# Nanobody design against MazF

The target was MazF from Clostridia, an mRNA interferase of a family of toxins that cleave RNA. The sequence used may represent one domain of the protein.

Target sequence: MPAEIPRPGDIYRVSLEGTGHILRGPHYAVVVSDEPFNYLSTVVIVPLSTGARPATFRPELTFHGKVTRALPDQIRAVDKRRLKDFQGNVASTSFFMALQASLQDLLALN

Starting nanobody (VHH), 123 residues: QVQLQESGGGLVQAGGSLRLSCAASGQTSNIDRMGWFRQAPGKEREFVALIKWSDDSTYYADSVQGRFTISRDNAETTVYLQMNSLKPEDTAVYYCAADLRGRGPSNGGRYYWGQGTQVTVSS

This is the structural model for those sequences.
Amino acid sequence: MPAEIPRPGDIYRVSLEGTGHILRGPHYAVVVSDEPFNYLSTVVIVPLSTGARPATFRPELTFHGKVTRALPDQIRAVDKRRLKDFQGNVASTSFFMALQASLQDLLALN
Amino acid sequence: QVQLQESGGGLVQAGGSLRLSCAASGQTSNIDRMGWFRQAPGKEREFVALIKWSDDSTYYADSVQGRFTISRDNAETTVYLQMNSLKPEDTAVYYCAADLRGRGPSNGGRYYWGQGTQVTVSS
Repeated sequence: MPAEIPRPGDIYRVSLEGTGHILRGPHYAVVVSDEPFNYLSTVVIVPLSTGARPATFRPELTFHGKVTRALPDQIRAVDKRRLKDFQGNVASTSFFMALQASLQDLLALN
Repeated sequence: QVQLQESGGGLVQAGGSLRLSCAASGQTSNIDRMGWFRQAPGKEREFVALIKWSDDSTYYADSVQGRFTISRDNAETTVYLQMNSLKPEDTAVYYCAADLRGRGPSNGGRYYWGQGTQVTVSS
């Protein structure tokens, strides 16, 4: 059962499930779902990766001293109980604005 | 860092009302949201209500919508939970929570928590 209510832009550590080219294992991730939906049991996240190939739709930030990329193409819902180790919120940054723009394009919301 | 102190818990009959208070102290200028969670014996802690500092937007769990009202006092950094039409199912320890801009408490948690106040609703 979830206890905390995430905000858009929150960064957490999460253990992902996936096969093939779908990411799995521990990753940091950014919450991208809007606050009213985060009162439900699940949230929508975008994983972060230091190893992913650069792309114009993969915005970058410096995270723990490393260039790190958001992977909007790996967007998914997760149970809030899987969110661990809150790292802070990036909603007011150019990184998050670029991520939202990439999601808008990726999801054909133009 | 913030410290939270709940008060106002107690024993009340079903259908009655109770008002909880939570006073915050310490680095209170960074508060983004404050609110209430509750935990009944043998159950996980669950969301009850939250208020945003920026615009006073309020959010409620479905189970309390229309019966509970969250509010705050800007001058003293205090949030209140007015609980009306109480039911035995509302019996729990009620915890105040504060969500600050930036990092939360030590690695692992997001909210600062109070020690809790017991609310018991008798039938």

The site on MazF comprised the N-terminal stretch from M1 to R7, strand residues D10 and Y12, a helical patch around E35, P36 and Y39, and a loop including F86 to N89. Numbering runs sequentially along each chain, without an antibody scheme. All structures and effects on binding described here were computed, with nothing measured experimentally. Each step made one substitution in the current lead, the best nanobody up to that point.

## CDR2 and the helical patch

The first step was L50→H in CDR2, where the leucine rested against target I5. This was expected to help, and the variant became the current lead. Histidine stayed against I5 while also packing on target Y39 and hydrogen bonding to it, and binder R33 gained a bond to Y39 too. A polar ring probably suited a spot between an aliphatic side chain and a tyrosine hydroxyl.

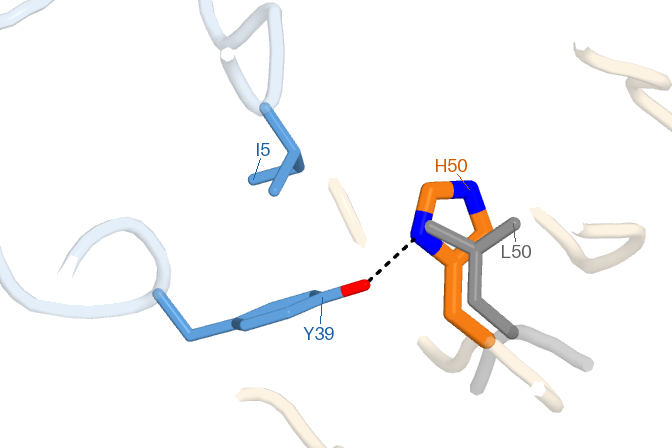
L50→H beside target I5 and Y39, with the old side chain gray, the new one orange and target residues blue. The close-ups each come from a single predicted structure, whose polar contacts are dashed; the text goes by what most predictions agree on, which may be fewer bonds.

## CDR3 around target D10 and F86

Binder R110 formed a salt bridge with target D10 and lay against E4 and F86, close to the like-charged R7. R110→Y was expected to hurt badly. The variant had no reliable binding pose, perhaps because tyrosine could not supply the charge that paired with D10.

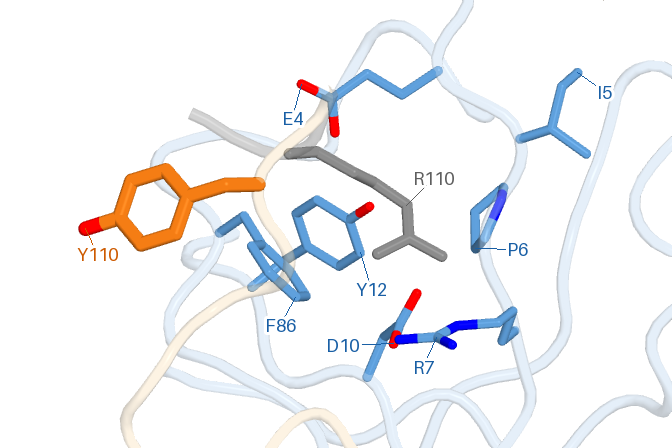
R110→Y overlaid on the earlier pose, near target E4, R7, D10, Y12 and F86.

Next door, G109→E replaced a glycine that only grazed target F86. The change was expected to help and was carried forward. Glutamate merely brushed target M1 and F86, so its own contacts did not explain the gain. Binder G108, however, acquired a backbone-to-backbone hydrogen bond with F86, suggesting that the loop had settled differently.

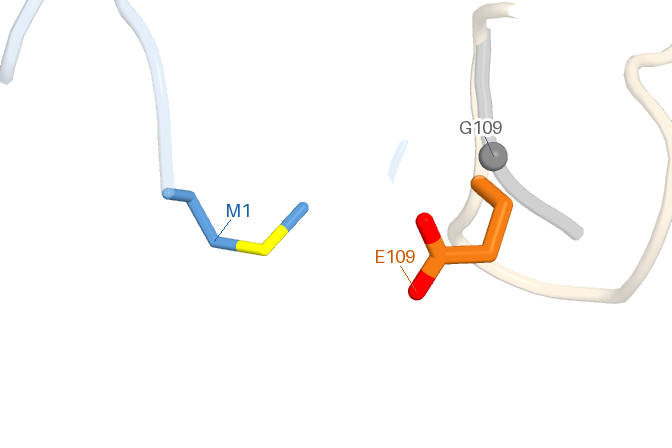
G109→E with target M1.

In this lead, R110 also hydrogen bonded to target Y12, besides its earlier contacts. The substitution R110→K was expected to hurt. Lysine kept the D10 salt bridge and the packing but lost the Y12 bond, and binder R33 and R45 lost packing elsewhere. Charge alone seemed insufficient: arginine's broad guanidinium group can serve several partners at once.

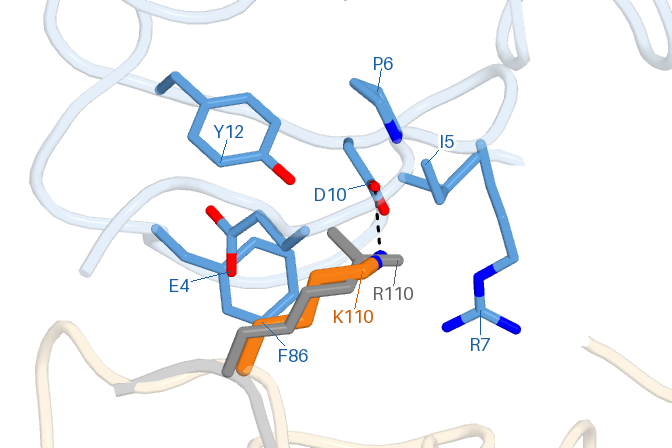
R110→K among target E4, R7, D10, Y12 and F86.

G104→N added a side chain where glycine had made only glancing contact with target F86. Little difference was expected, and the lead stayed. Asparagine hydrogen bonded to target R7 and leaned on F86, but binder G108 lost its backbone bond, so gains and losses may have cancelled.

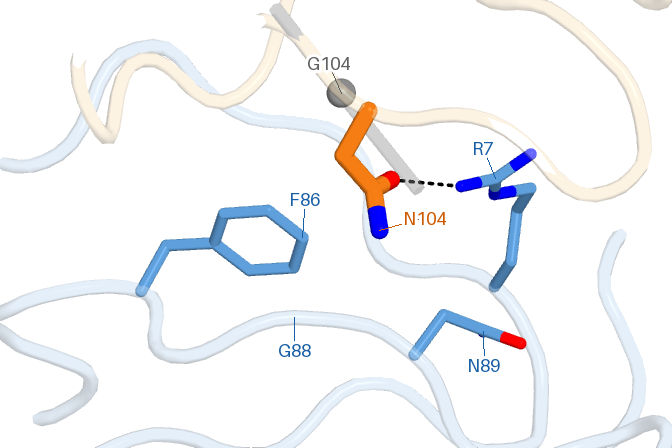
G104→N near target R7, F86, G88 and N89, with the old binder overlaid on the new pose.

## CDR2 beside target P36

Y59→S shortened a CDR2 residue that lay across target P36 and Y39. The predicted effect was neutral, and tyrosine was retained. Serine still touched Y39 but no longer P36, which suggested that the ring's extra coverage contributed little.

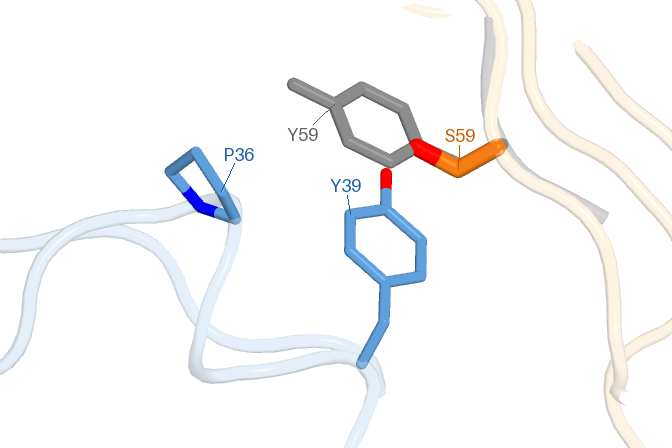
Y59→S with target P36 and Y39.

## CDR3 along the F86 loop and the N-terminal stretch

Binder G108, whose backbone bonded to that of target F86, was next changed by G108→F. This was expected to hurt. The ring found target Q87, but the backbone bond disappeared, along with the bond from binder R110 to target Y12. Glycine may have allowed a close approach that a bulky residue could not.

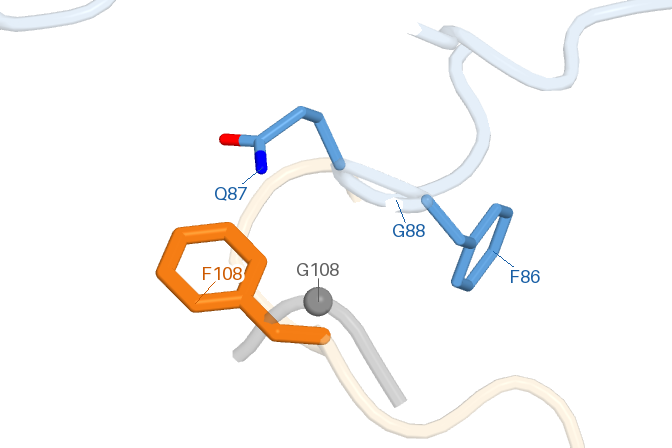
G108→F near target F86, Q87 and G88, with the old binder overlaid on the new pose.

R110→F exchanged the arginine serving target D10, Y12, E4 and F86 for a nonpolar ring. It was expected to hurt severely, and no dependable complex emerged. Phenylalanine can provide neither the salt bridge nor the side-chain hydrogen bond, a likely cause.

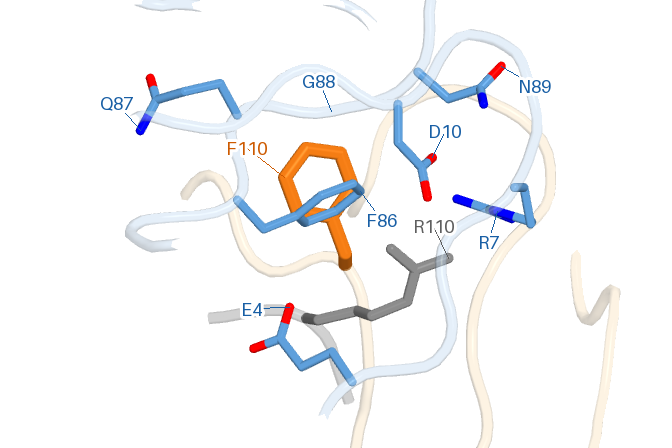
R110→F overlaid on the earlier pose, near target E4, R7, D10 and F86.

R110→Y was then tried in the current lead, where the arginine had the Y12 bond as well as the D10 salt bridge. Again the substitution was expected to hurt greatly, leaving the pose uncertain. A hydroxyl apparently could not rescue an uncharged ring here.

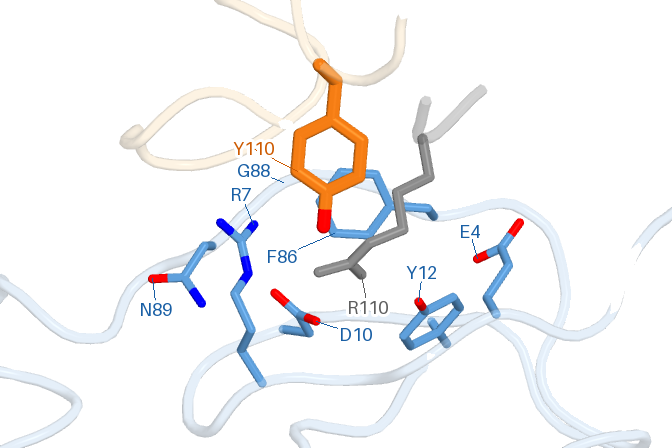
R110→Y overlaid on the earlier pose, near target R7, D10, Y12 and F86.

The neighboring Y111 rested on target E4 and hydrogen bonded to the backbone of I5. Y111→W was expected to hurt substantially. With no trustworthy pose, the reason could only be inferred: tryptophan is wider and holds its hydrogen-bond donor in a different place from tyrosine.

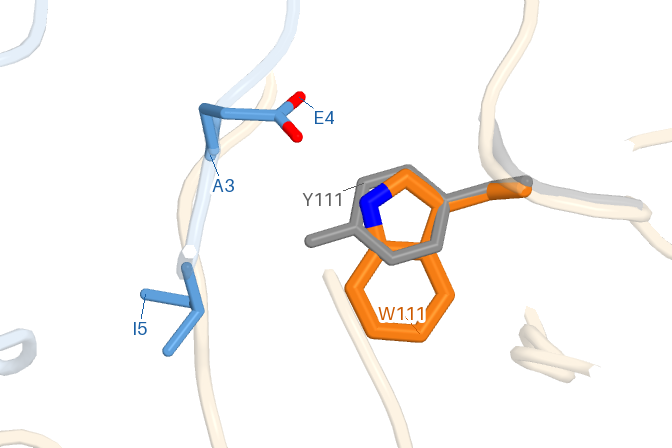
Y111→W with target A3, E4 and I5.

Near the start of CDR3, D99 formed a salt bridge with target R7. Replacing it through D99→T was expected to hurt a great deal, and the nanobody could not be placed with confidence. Threonine is polar but neutral. Removing the acid may have left R7 poorly compensated beside binder R33 and R110, both positive.

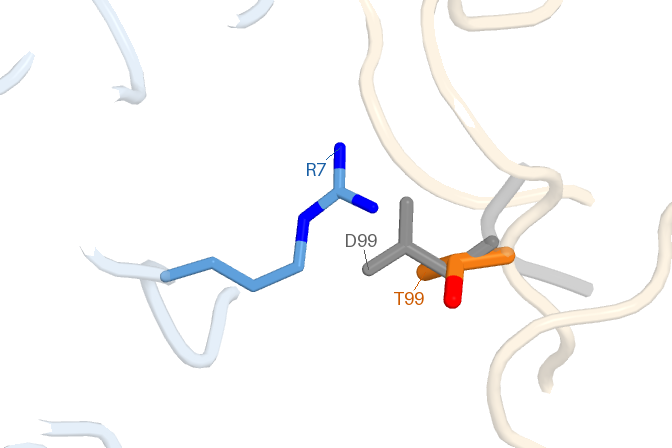
D99→T with target R7.

Y111→R put a positive side chain in place of the ring that met target E4 and the I5 backbone. A large loss was predicted, with no credible pose. Although arginine might in principle pair with E4, the position seemed to depend on tyrosine's shape and hydroxyl placement.

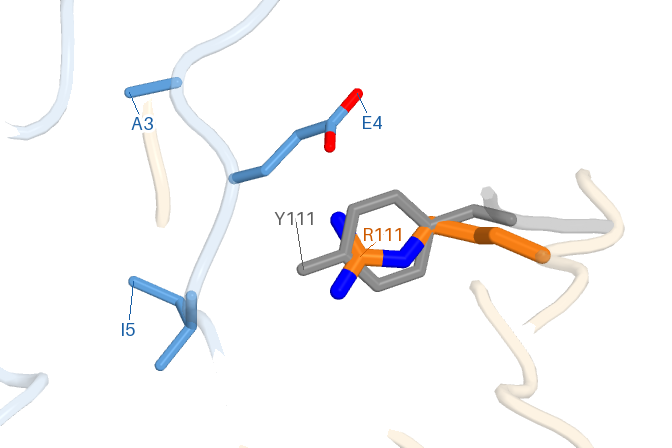
Y111→R overlaid on the earlier pose, near target A3, E4 and I5.

Y111→K offered a slimmer cation against the same E4 and I5. It too was expected to hurt heavily and gave no settled pose. A flexible chain probably could not reproduce both the flat packing surface and the precisely placed hydrogen bond.

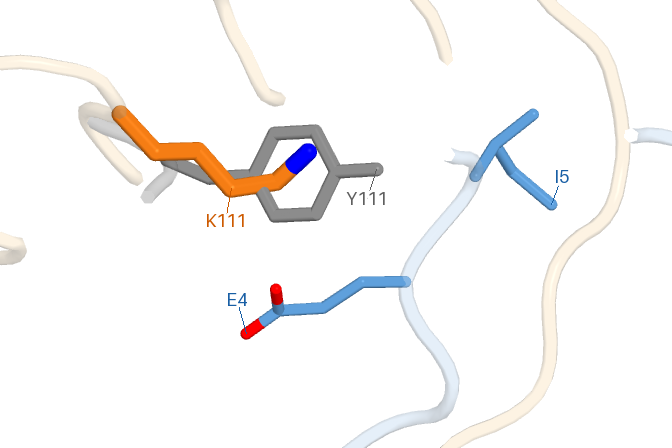
Y111→K overlaid on the earlier pose, near target E4 and I5.

G108→I introduced a branched side chain at the glycine bonded to the backbone of target F86. The expectation was that it would hurt. Isoleucine only skimmed F86, and although binder P105 reached target V90, the backbone bond and the R110 bond to target Y12 both vanished. The same losses with phenylalanine pointed to bulk disturbing this turn.

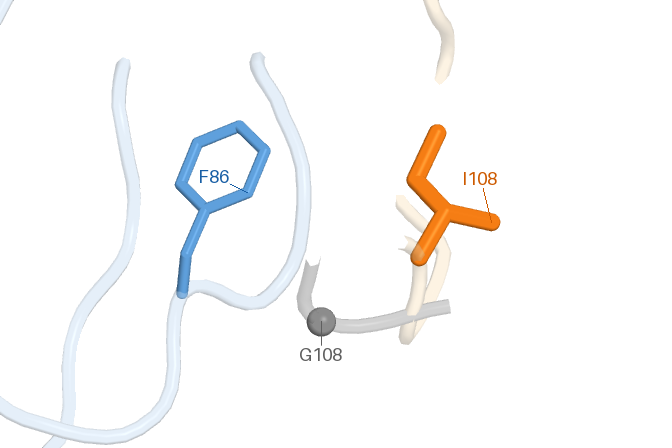
G108→I near target F86, with the old binder overlaid on the new pose.

## CDR3 near target N89 and R7

R103→Y altered a residue in only light contact with target F86, Q87 and G88. This was expected neither to help nor to hurt, and it was not adopted. Tyrosine made no persistent contact with MazF, so this side chain probably mattered little to the interface.

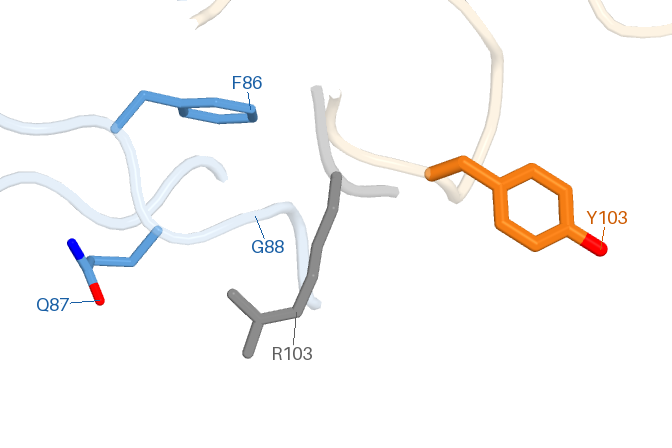
R103→Y with target F86, Q87 and G88.

Binder G102 sat loosely by target R7, F86, G88 and N89. G102→H was expected to help, and it became the current lead. The histidine's backbone hydrogen bonded to that of N89, while the backbone of binder R101 gained a bond to target R7. Because both involved the binder's main chain, the benefit plausibly came from the loop's conformation more than from the ring's own contacts.

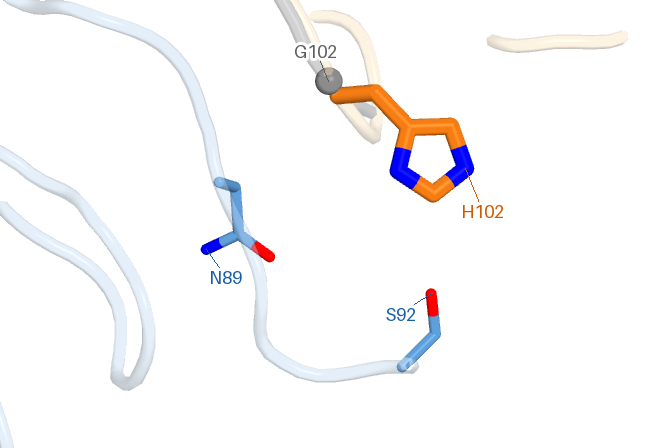
G102→H with target N89 and S92.

D99→F replaced the acidic partner of target R7 with an aromatic ring. This was expected to hurt sharply, and no convincing pose was found. Like threonine, phenylalanine removed the negative charge, the simplest explanation for both results.

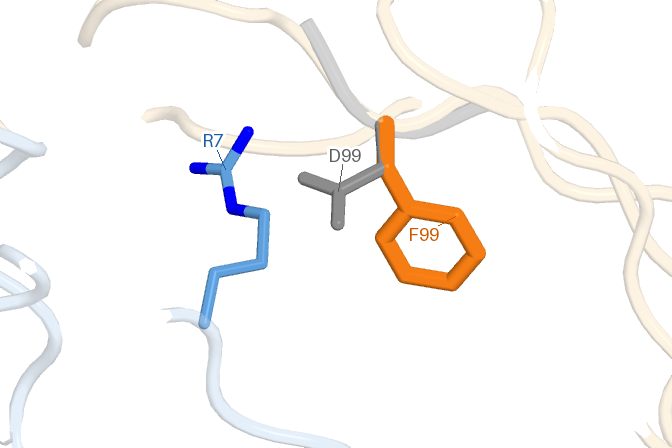
D99→F overlaid on the earlier pose, near target R7.

## The resulting complex

The best design carried L50→H, G109→E and G102→H. It was predicted to bind far better than the starting nanobody, with a confidently modelled interface.

Final sequence: QVQLQESGGGLVQAGGSLRLSCAASGQTSNIDRMGWFRQAPGKEREFVAHIKWSDDSTYYADSVQGRFTISRDNAETTVYLQMNSLKPEDTAVYYCAADLRHRGPSNGERYYWGQGTQVTVSS

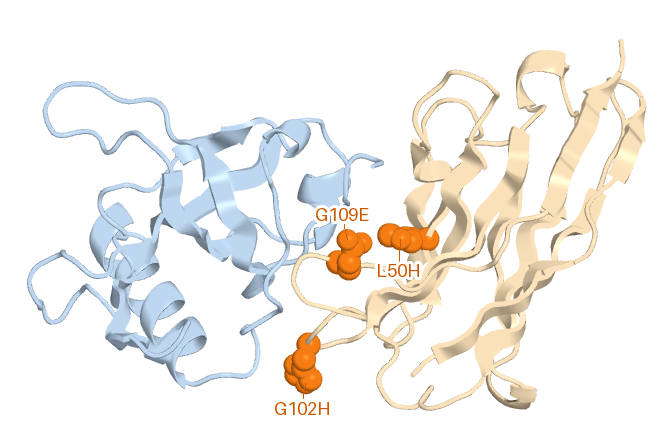
The whole final complex, with MazF pale blue, the nanobody pale orange and side chains that differ from the start as orange spheres.

## What MazF wants from a binder

The predictions favored a core of specific CDR3 side chains: an acid at 99 for target R7, arginine at 110 for target D10 and Y12, and tyrosine at 111 for target E4 and the I5 backbone. Around these, they preferred histidine at binder 50, between target I5 and Y39, and a CDR3 that paired its backbone with target F86 and N89. That pairing went with glycine at 108, glutamate at 109 and histidine at 102.

Binder positions 59, 103 and 104 tolerated the single alternatives tried. Binder D32, R33 and K52 formed salt bridges with target R7 or E35 but were never varied, so their importance remained untested. The predictions argued against neutral residues at 99, aromatic rings or even lysine at 110, tryptophan or cations at 111, and bulk at 108.